# Tuning an antibody against ribosomal protein L7/L12

The target is ribosomal protein L7/L12 from Streptomycetaceae, or possibly one domain of it. The binding site is mostly helical, with a short loop and a stretch of strand alongside.

Target sequence: MPEYVELVCDEMPLSVVVLDPGPRAVEVTKVLRRLTGLSLWHSKTLISSVPATVLEDLPEDAAATAATALREAGALVEVRRQPMSPAQS

The binder is an antibody Fv, which starts as: VH: QVQLQETGGGLVQPGGSMKISCVTSGFTFSDYYMSWVRQSPGKGLEWVAEIDNIDDDGTTYYAPSVKGRFTVSRDDSQNMVYLQMNNLRAEDTGIYYCAQFSLDIGAMQYWGQGTTVTVSS VL: DIVLTQTPLTLPVSPGQRATISCRASQSLSYASLTSLNWYQQKPGQPPKLLVHAVSKLHSGVPARFSGSGSGTDFTLTIHPVEPEDFATYYCQQDLMSPSTFGGGTKLEIK

Here is the predicted structure of the unmutated complex.
């Protein structure tokens, strides 16, 4: 009799932090707008105020994809684990 | 003194094309991105398009309602911004304003007087 | 798109009274600790004129009787005391998310 295995995909949510926009801030702004849907004004404001958390509450694959896109545009990026919700403690 | 003045509006048939212009003065035009906003009795104020300053790639952005039909451009040597409108529809009827968007404050701080575009048979 | 709903559509007040205009957003107007909500005044035959930016910051030359407040999805423009030159239509605007969107307007009328 096969055991029933419940898939618990309980990944800690991740955030993406831009530490430095690098030498191509315009390209970083374009990537950020694509990833977030933010206005031009907010995107430029975020990357001028580094370190800036630009995405939150992401699963690992989405965080890695976003970080890769921002790094390819020239940004210094860190993916951080977010603390678990208090309701889960 | 900051001034913006739109010109080129008028009557056009559905499916037609029109180019409107905005001449600016009193500020360093190349430092600012410029927006087009339209106003109609049925839809009120609606952001249409914007163009970044040229030092930041001059990238253009469009509202979904006009994307693919409208093209914004700028001529920094003449302090002009343009809106080319193709395949016009009745719902494009309205007063078209150009506005200077200030990145320092995050708002459209100076507006022109507007030019009226009427799309009608 | 973020929808901004203004209430009331028409607000009759007498000069000297307080006018309170509400703008409600279909989603939070805060992202990464930045908030975008602007207020414009428009009189007939004129373009909109910026009054308030960043929720509560008065634009240069705007009288102190205007104030903005709010957070999240709920925002307010207050005029106290209302002066005769304040009878106009007021619009809120968000520029947090593209496309930027405006509220439907609130017409401040003499009572």
């Amino acid at each position: 009799m096969p055991e029933y295995v419940e898939l618990v995909c309980d990944e800690m949510p991740l955030s993406v932090v831009v530490l430095d926009p690098g030498p191509r801030a315009v390209e970083v702004t374009k990537v950020l707008r694509r990833l977030t849907g933010l206005s031009l004004w907010h995107s430029k404001t975020l990357i001028s105020s580094v370190p800036a958390t630009v995405l939150e509450d992401l699963p690992e694959d989405a965080a890695a994809t976003a970080a890769t896109a921002l790094r390819e545009a020239g940004a210094l990026v860190e993916v951080r684990r977010q603390p678990m919700s208090p309701a889960q403690s | 003194q900051v001034q913006l003045q739109e010109t080129g509006g008028g009557l056009v048939q559905p499916g037609g094309s029109m180019k409107i212009s905005c001449v600016t003065s009193g500020f360093t035009f190349s430092d600012y991105y410029m927006s087009w906003v339209r106003q109609s009795p049925g839809k009120g104020l609606e952001w249409v398009a914007e163009i970044d300053n040229i030092d930041d790639d001059g990238t253009t952005y469009y509202a979904p309602s006009v994307k693919g039909r409208f093209t914004v451009s700028r001529d920094d040597s003449q302090n002009m911004v343009y809106l080319q409108m193709n395949n016009l529809r009745a719902e494009d009827t309205g007063i078209y304003y150009c506005a200077q968007f200030s990145l320092d404050i995050g708002a459209m701080q100076y507006w022109g007087q507007g030019t009226t575009v009427t799309v009608s048979s | 798109d973020i929808v901004l709903t203004q209430t009331p559509l028409t607000l009759p007040v007498s000069p000297g009274q307080r006018a309170t205009i509400s703008c409600r957003a279909s989603q939070s107007l805060s992202y990464a600790s930045l908030t975008s909500l602007n207020w414009y005044q428009q009189k007939p035959g004129q373009p909109p004129k910026l009054l308030v930016h960043a929720v509560s910051k008065l634009h240069s030359g705007v009288p102190a009787r205007f104030s903005g407040s709010g957070s999240g999805t709920d925002f307010t423009l207050t005029i106290h005391p209302v002066e005769p030159e304040d009878f106009a239509t007021y619009y809120c605007q968000q520029d947090l998310m593209s496309p930027s969107t405006f509220g439907g307007g609130t017409k401040l009328e003499i009572k």

Numbering is sequential along each chain. Binder residues are labelled heavy-chain or light-chain, and all others are the target's. Every structure and binding effect here is a computational prediction, not a measurement. Each mutant is compared with the parent sequence, the best design so far.

Mutant 1. Heavy-chain D57W replaces an aspartate salt-bridged to Lys30, and light-chain S98L a serine whose backbone hydrogen-bonds to Gly37. The pair probably impairs binding severely. Both bonds disappear, with the tryptophan only brushing Glu27 and Lys30 and the leucine resting on Ser39. Either loss could be responsible.

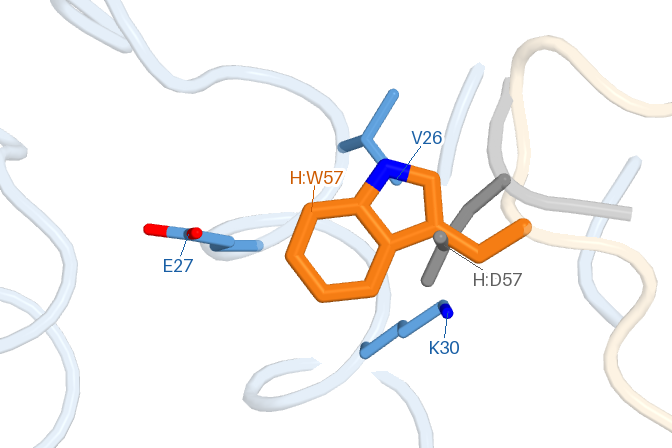
Heavy-chain D57W near Val26, Glu27 and Lys30, with the old side chain gray, the new one orange and target residues blue. In every panel, a dashed line is a polar contact in that particular model; some don't hold up in repeat predictions, and the text doesn't count them.

Mutant 2. Light-chain L34H and T35A replace a leucine lying against His42, Thr45 and Leu46 and a threonine grazing Trp41. Bottom line on the pair: poorer predicted binding. The histidine keeps only Thr45 and the alanine makes no lasting contact, suggesting a cost from reduced hydrophobic packing.

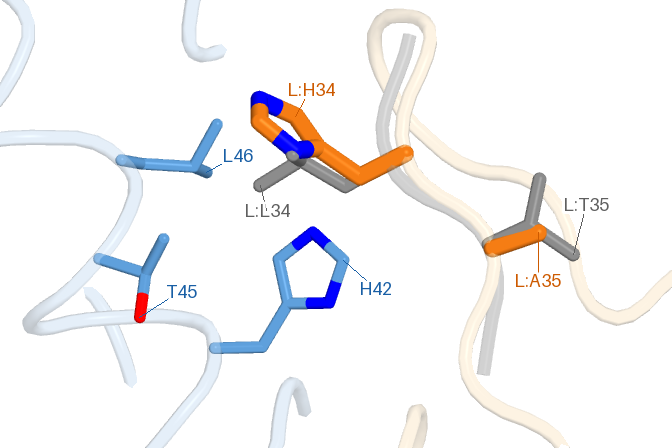
Light-chain L34H and T35A near His42, Thr45 and Leu46.

Mutant 3. Heavy-chain L103W enlarges a leucine that touches Trp41 and Lys44 and hydrogen-bonds to Trp41 through its backbone. Under L103W, modelled binding is essentially unaffected, so the parent stays. Tryptophan makes the same contacts, and its bulk apparently adds little.

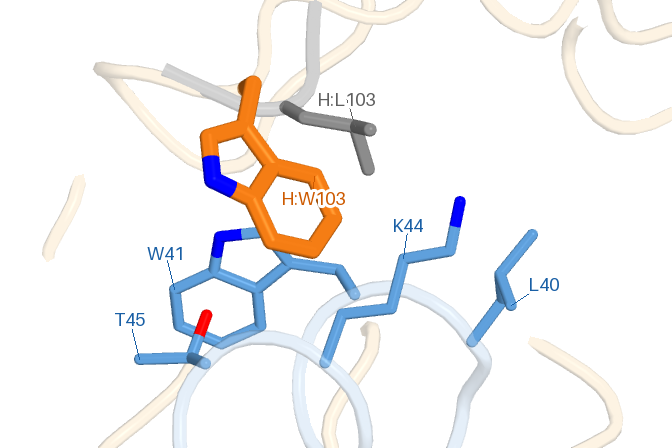
Heavy-chain L103W near Trp41 and Lys44.

Mutant 4. Light-chain L34N changes only the leucine covering His42, Thr45 and Leu46. In silico, affinity declines relative to the parent sequence. Asparagine, similar in size but polar, merely skims Trp41 and Thr45, so this patch likely prefers a hydrophobic partner.

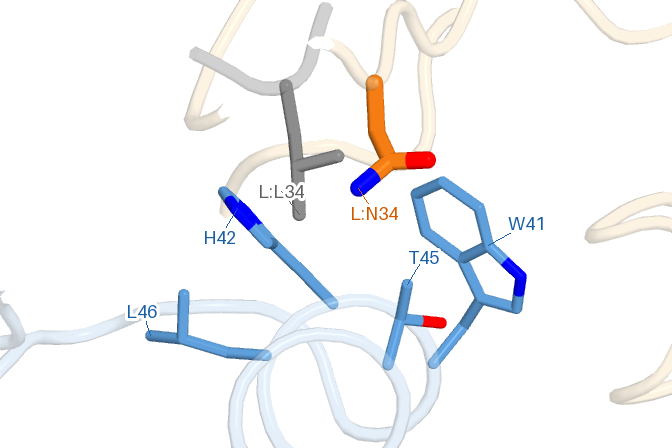
Light-chain L34N near His42, Thr45 and Leu46.

Mutant 5. Light-chain L96Q and M97Q replace a leucine against His42 and a methionine against Gly37 and Leu38. With both, the binder's predicted hold loosens sharply. The first glutamine keeps a backbone bond to Ser39 and adds a hydrogen bond to His42, but the second hardly meets the loop. Lost packing there, and two lost salt bridges to Lys44, may outweigh the new bond.

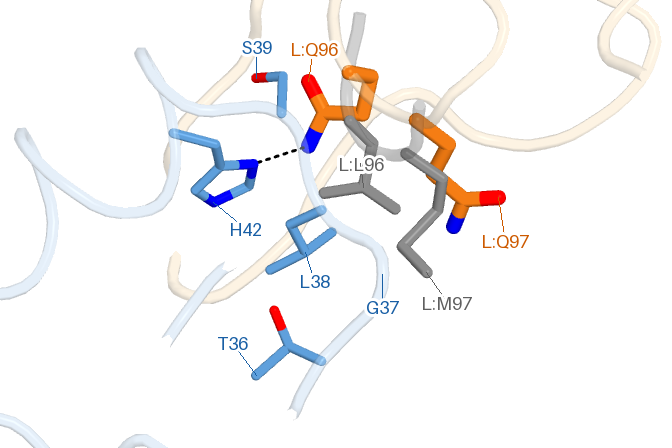
Light-chain L96Q and M97Q near Gly37, Leu38 and His42.

Mutant 6. Heavy-chain T59L replaces a threonine resting on Lys30, while light-chain L34A shortens the leucine over His42, Thr45 and Leu46. Compared with the parent sequence, this binder shows a loss of predicted affinity. Both new residues make only glancing contact, and the Lys30 salt bridge breaks. Alanine is probably too short, though either replacement could contribute.

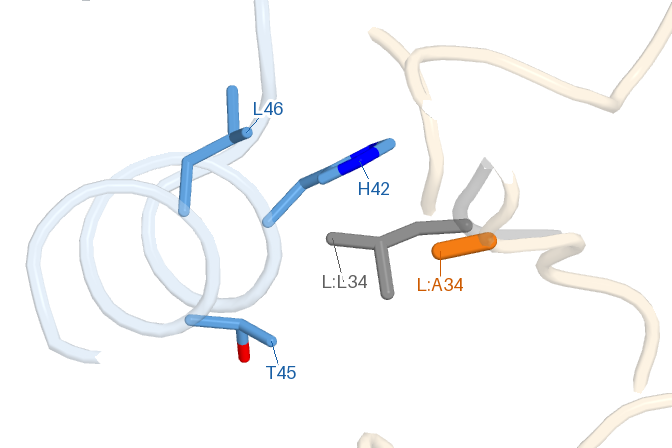
Light-chain L34A near His42, Thr45 and Leu46.

Mutant 7. Light-chain D95H and M97W replace an aspartate whose backbone bonds to Ser39 and the methionine on Gly37 and Leu38. Together they probably impair binding greatly. Those contacts all survive, although heavy-chain Asp52 loses its salt bridge to Lys44. The local contacts do not explain the drop.

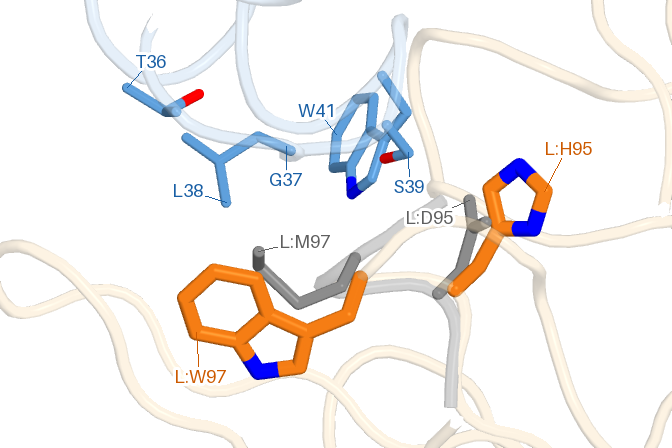
Light-chain D95H and M97W near Gly37, Leu38 and Ser39.

Mutant 8. Heavy-chain Y33F removes the hydroxyl from a tyrosine lying on Leu40. Bottom line on Y33F: much poorer computed binding. The ring still meets Leu40, but heavy-chain Asp52 lets go of Leu40 and Lys44, and heavy-chain Asp56 leaves Val26. The hydroxyl may help position their loop.

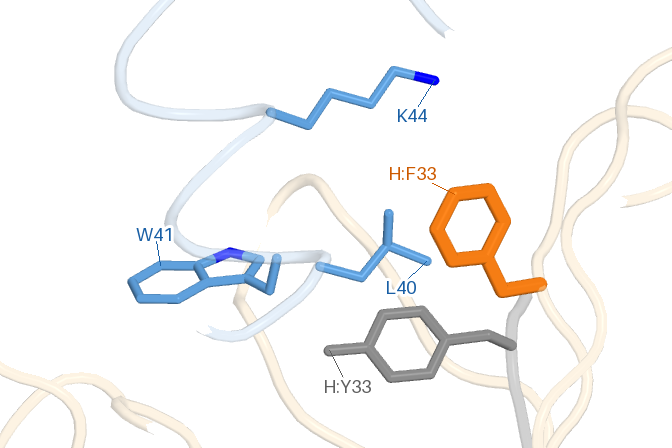
Heavy-chain Y33F near Leu40, Trp41 and Lys44.

Mutant 9. Heavy-chain D57E lengthens the acid that pairs with Lys30 near the like-charged Glu27, and light-chain M97F replaces the methionine on Gly37 and Leu38. Under these replacements, predicted binding is better, and this becomes the parent sequence. Glutamate keeps the salt bridge and reaches Val26, while phenylalanine sits on Leu38. New hydrogen bonds from other residues to Lys30 and His42 may offset lost contacts with Leu40 and Lys44. Neither replacement can be credited alone.

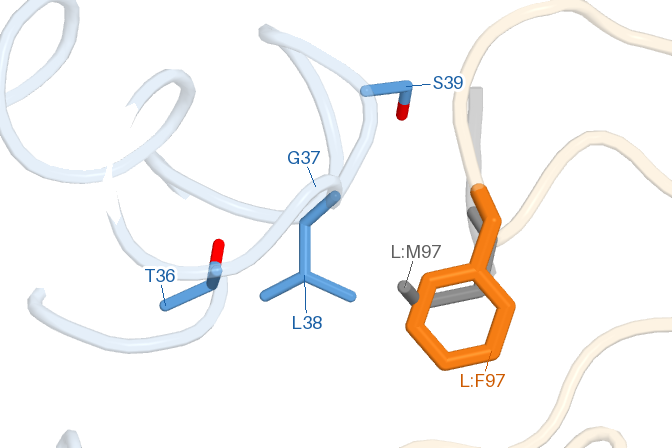
Light-chain M97F near Gly37 and Leu38.

Mutant 10. Heavy-chain D56Q neutralizes an aspartate salt-bridged to Lys44, and light-chain L34R replaces the leucine now touching Leu38, His42, Thr45 and Leu46. In silico, affinity falls below the parent's. Glutamine makes no stable contact and arginine only skims the surface, so lost charge pairing and lost packing are both plausible causes.

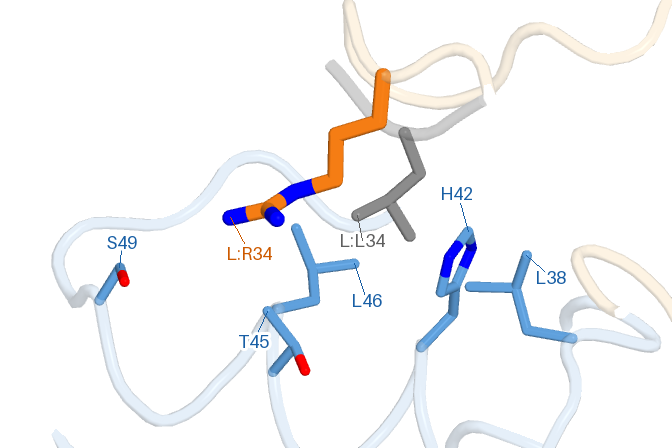
Light-chain L34R near Thr45, Leu46 and Ser49.

Mutant 11. Light-chain L34R replaces that same leucine, now alongside light-chain L96F, which alters a leucine against Leu38 and His42. With this pair, the modelled hold loosens greatly. Arginine contacts His42 and Leu46, and phenylalanine keeps His42 and the Ser39 backbone bond. Neither covers Leu38, which may explain part of the loss.

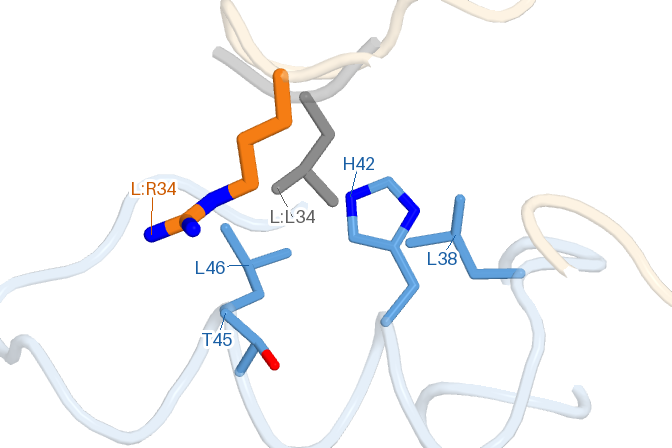
Light-chain L34R near Leu38, His42 and Leu46.

Mutant 12. Heavy-chain Y33W replaces a tyrosine that now only grazes Leu40, Trp41 and Lys44. Compared with the parent sequence, this binder gains predicted affinity and becomes the new parent. Tryptophan settles against Leu40 and Trp41, probably because its larger ring system spans a gap that tyrosine leaves.

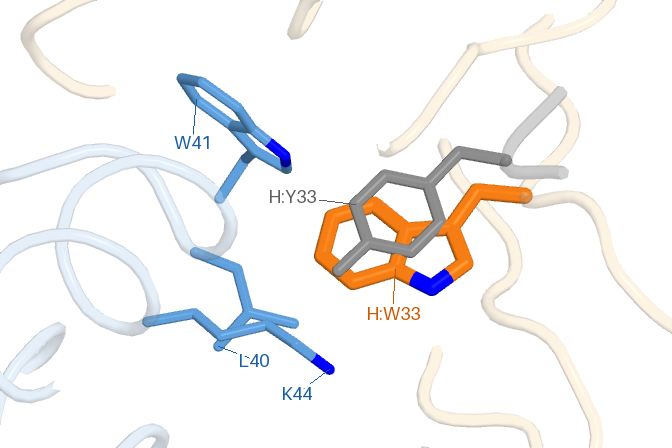
Heavy-chain Y33W near Leu40, Trp41 and Lys44.

Mutant 13. Heavy-chain G106E replaces a glycine at the edge of Trp41, and light-chain S98A a serine hydrogen-bonded to Arg33 and, through its backbone, Gly37. The combination probably impairs binding badly. Glutamate bonds to Trp41 and His42, but heavy-chain Leu103 loses its backbone bond to Trp41, and alanine keeps only the Gly37 bond. The lost bonds, or the cost of burying a charge, may be responsible.

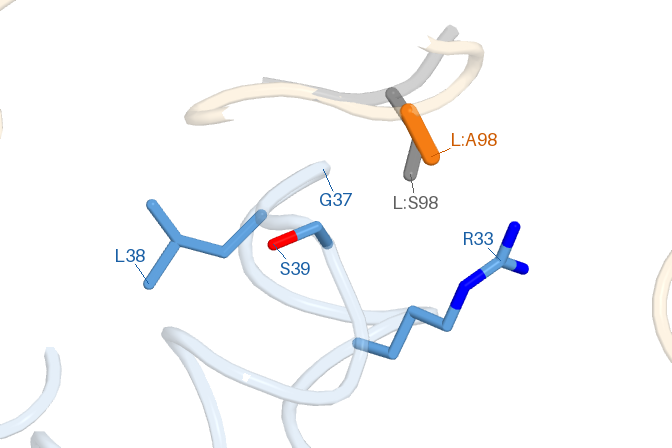
Light-chain S98A near Arg33 and Gly37.

Mutant 14. Heavy-chain S102L enlarges a serine that scarcely reaches Trp41. Bottom line on S102L: far poorer predicted binding. Leucine finds no lasting contact, and heavy-chain Glu57 loses Val26 and its Lys30 salt bridge. The effect looks indirect, perhaps through a change in loop shape.

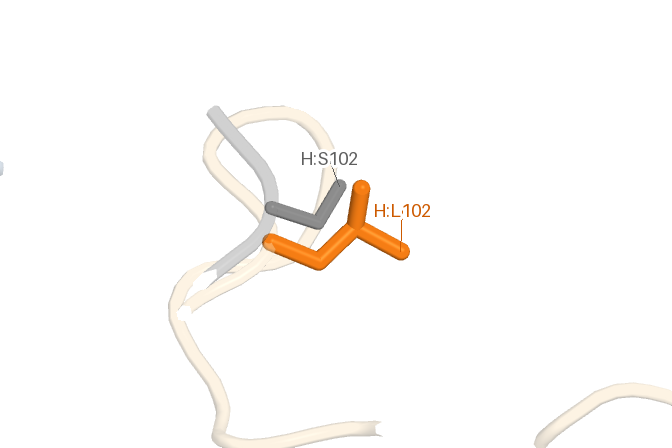
Heavy-chain S102L, with no target residue close enough to draw.

Mutant 15. Heavy-chain I105W replaces an isoleucine in faint contact with Trp41. Under I105W, computed binding is about the same, and the parent stays. Tryptophan engages Trp41 no more closely, suggesting a peripheral position.

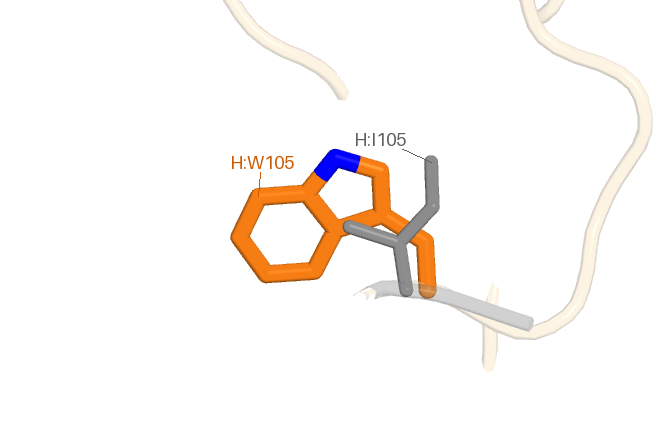
Heavy-chain I105W, with no target residue in drawing range.

Mutant 16. Heavy-chain I105N swaps the same isoleucine near Trp41 for a polar residue. In silico, affinity is on par with the parent sequence, which is kept. Asparagine also just brushes Trp41, and a new bond from light-chain Ser36 to His42 brings no evident benefit. The position seems tolerant.

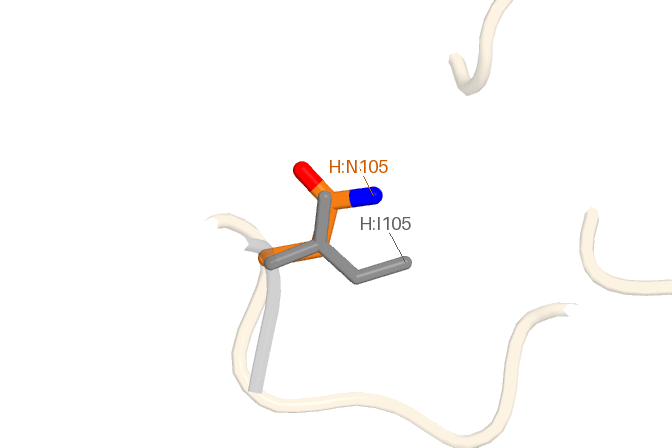
Heavy-chain I105N, with no target residue near enough to show.

The best design carries heavy-chain Y33W and D57E with light-chain M97F. It is predicted to bind far better than the starting antibody, through a confidently modelled interface.

Final sequence: VH: QVQLQETGGGLVQPGGSMKISCVTSGFTFSDYWMSWVRQSPGKGLEWVAEIDNIDDEGTTYYAPSVKGRFTVSRDDSQNMVYLQMNNLRAEDTGIYYCAQFSLDIGAMQYWGQGTTVTVSS VL: DIVLTQTPLTLPVSPGQRATISCRASQSLSYASLTSLNWYQQKPGQPPKLLVHAVSKLHSGVPARFSGSGSGTDFTLTIHPVEPEDFATYYCQQDLFSPSTFGGGTKLEIK

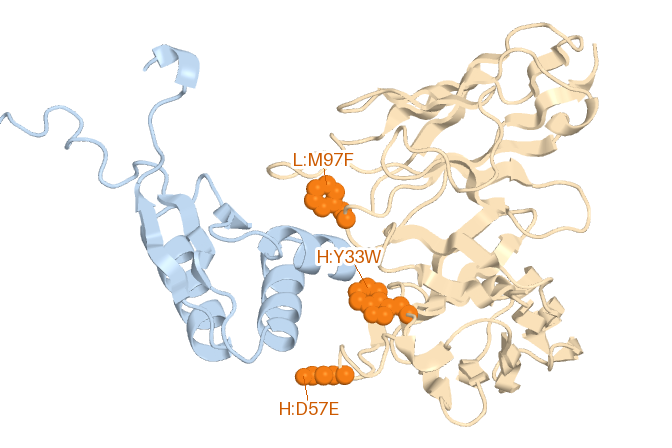
The final complex, with the target pale blue, the binder pale orange and the replaced side chains as orange spheres.

The predictions favor hydrophobic cover over the middle of the site. Heavy-chain Trp33 lies on Leu40 and Trp41, joined at Trp41 by heavy-chain Phe101. Light-chain Leu34, Leu96 and Phe97 gather around Leu38, with the leucines also meeting His42, while light-chain Tyr31 covers Leu38 and Leu46.

Polar contacts complete the interface. The favored design pairs acids, heavy-chain Asp56 and Glu57, with Lys44 and Lys30, and uses small hydroxyl side chains, heavy-chain Thr59 and light-chain Ser98, to bond to Lys30 and Arg33. The backbone of light-chain positions 95, 96 and 98 holds the target's loop at Gly37 and Ser39.

The predictions argue against phenylalanine at heavy-chain 33, leucine at heavy-chain 102 and giving up light-chain Leu34. Polar side chains at light-chain 96 and 97, or removal of either lysine-pairing acid, also look unfavorable, though these appear only in double mutants. Extra bulk at heavy-chain 103 or 105 brings no expected gain.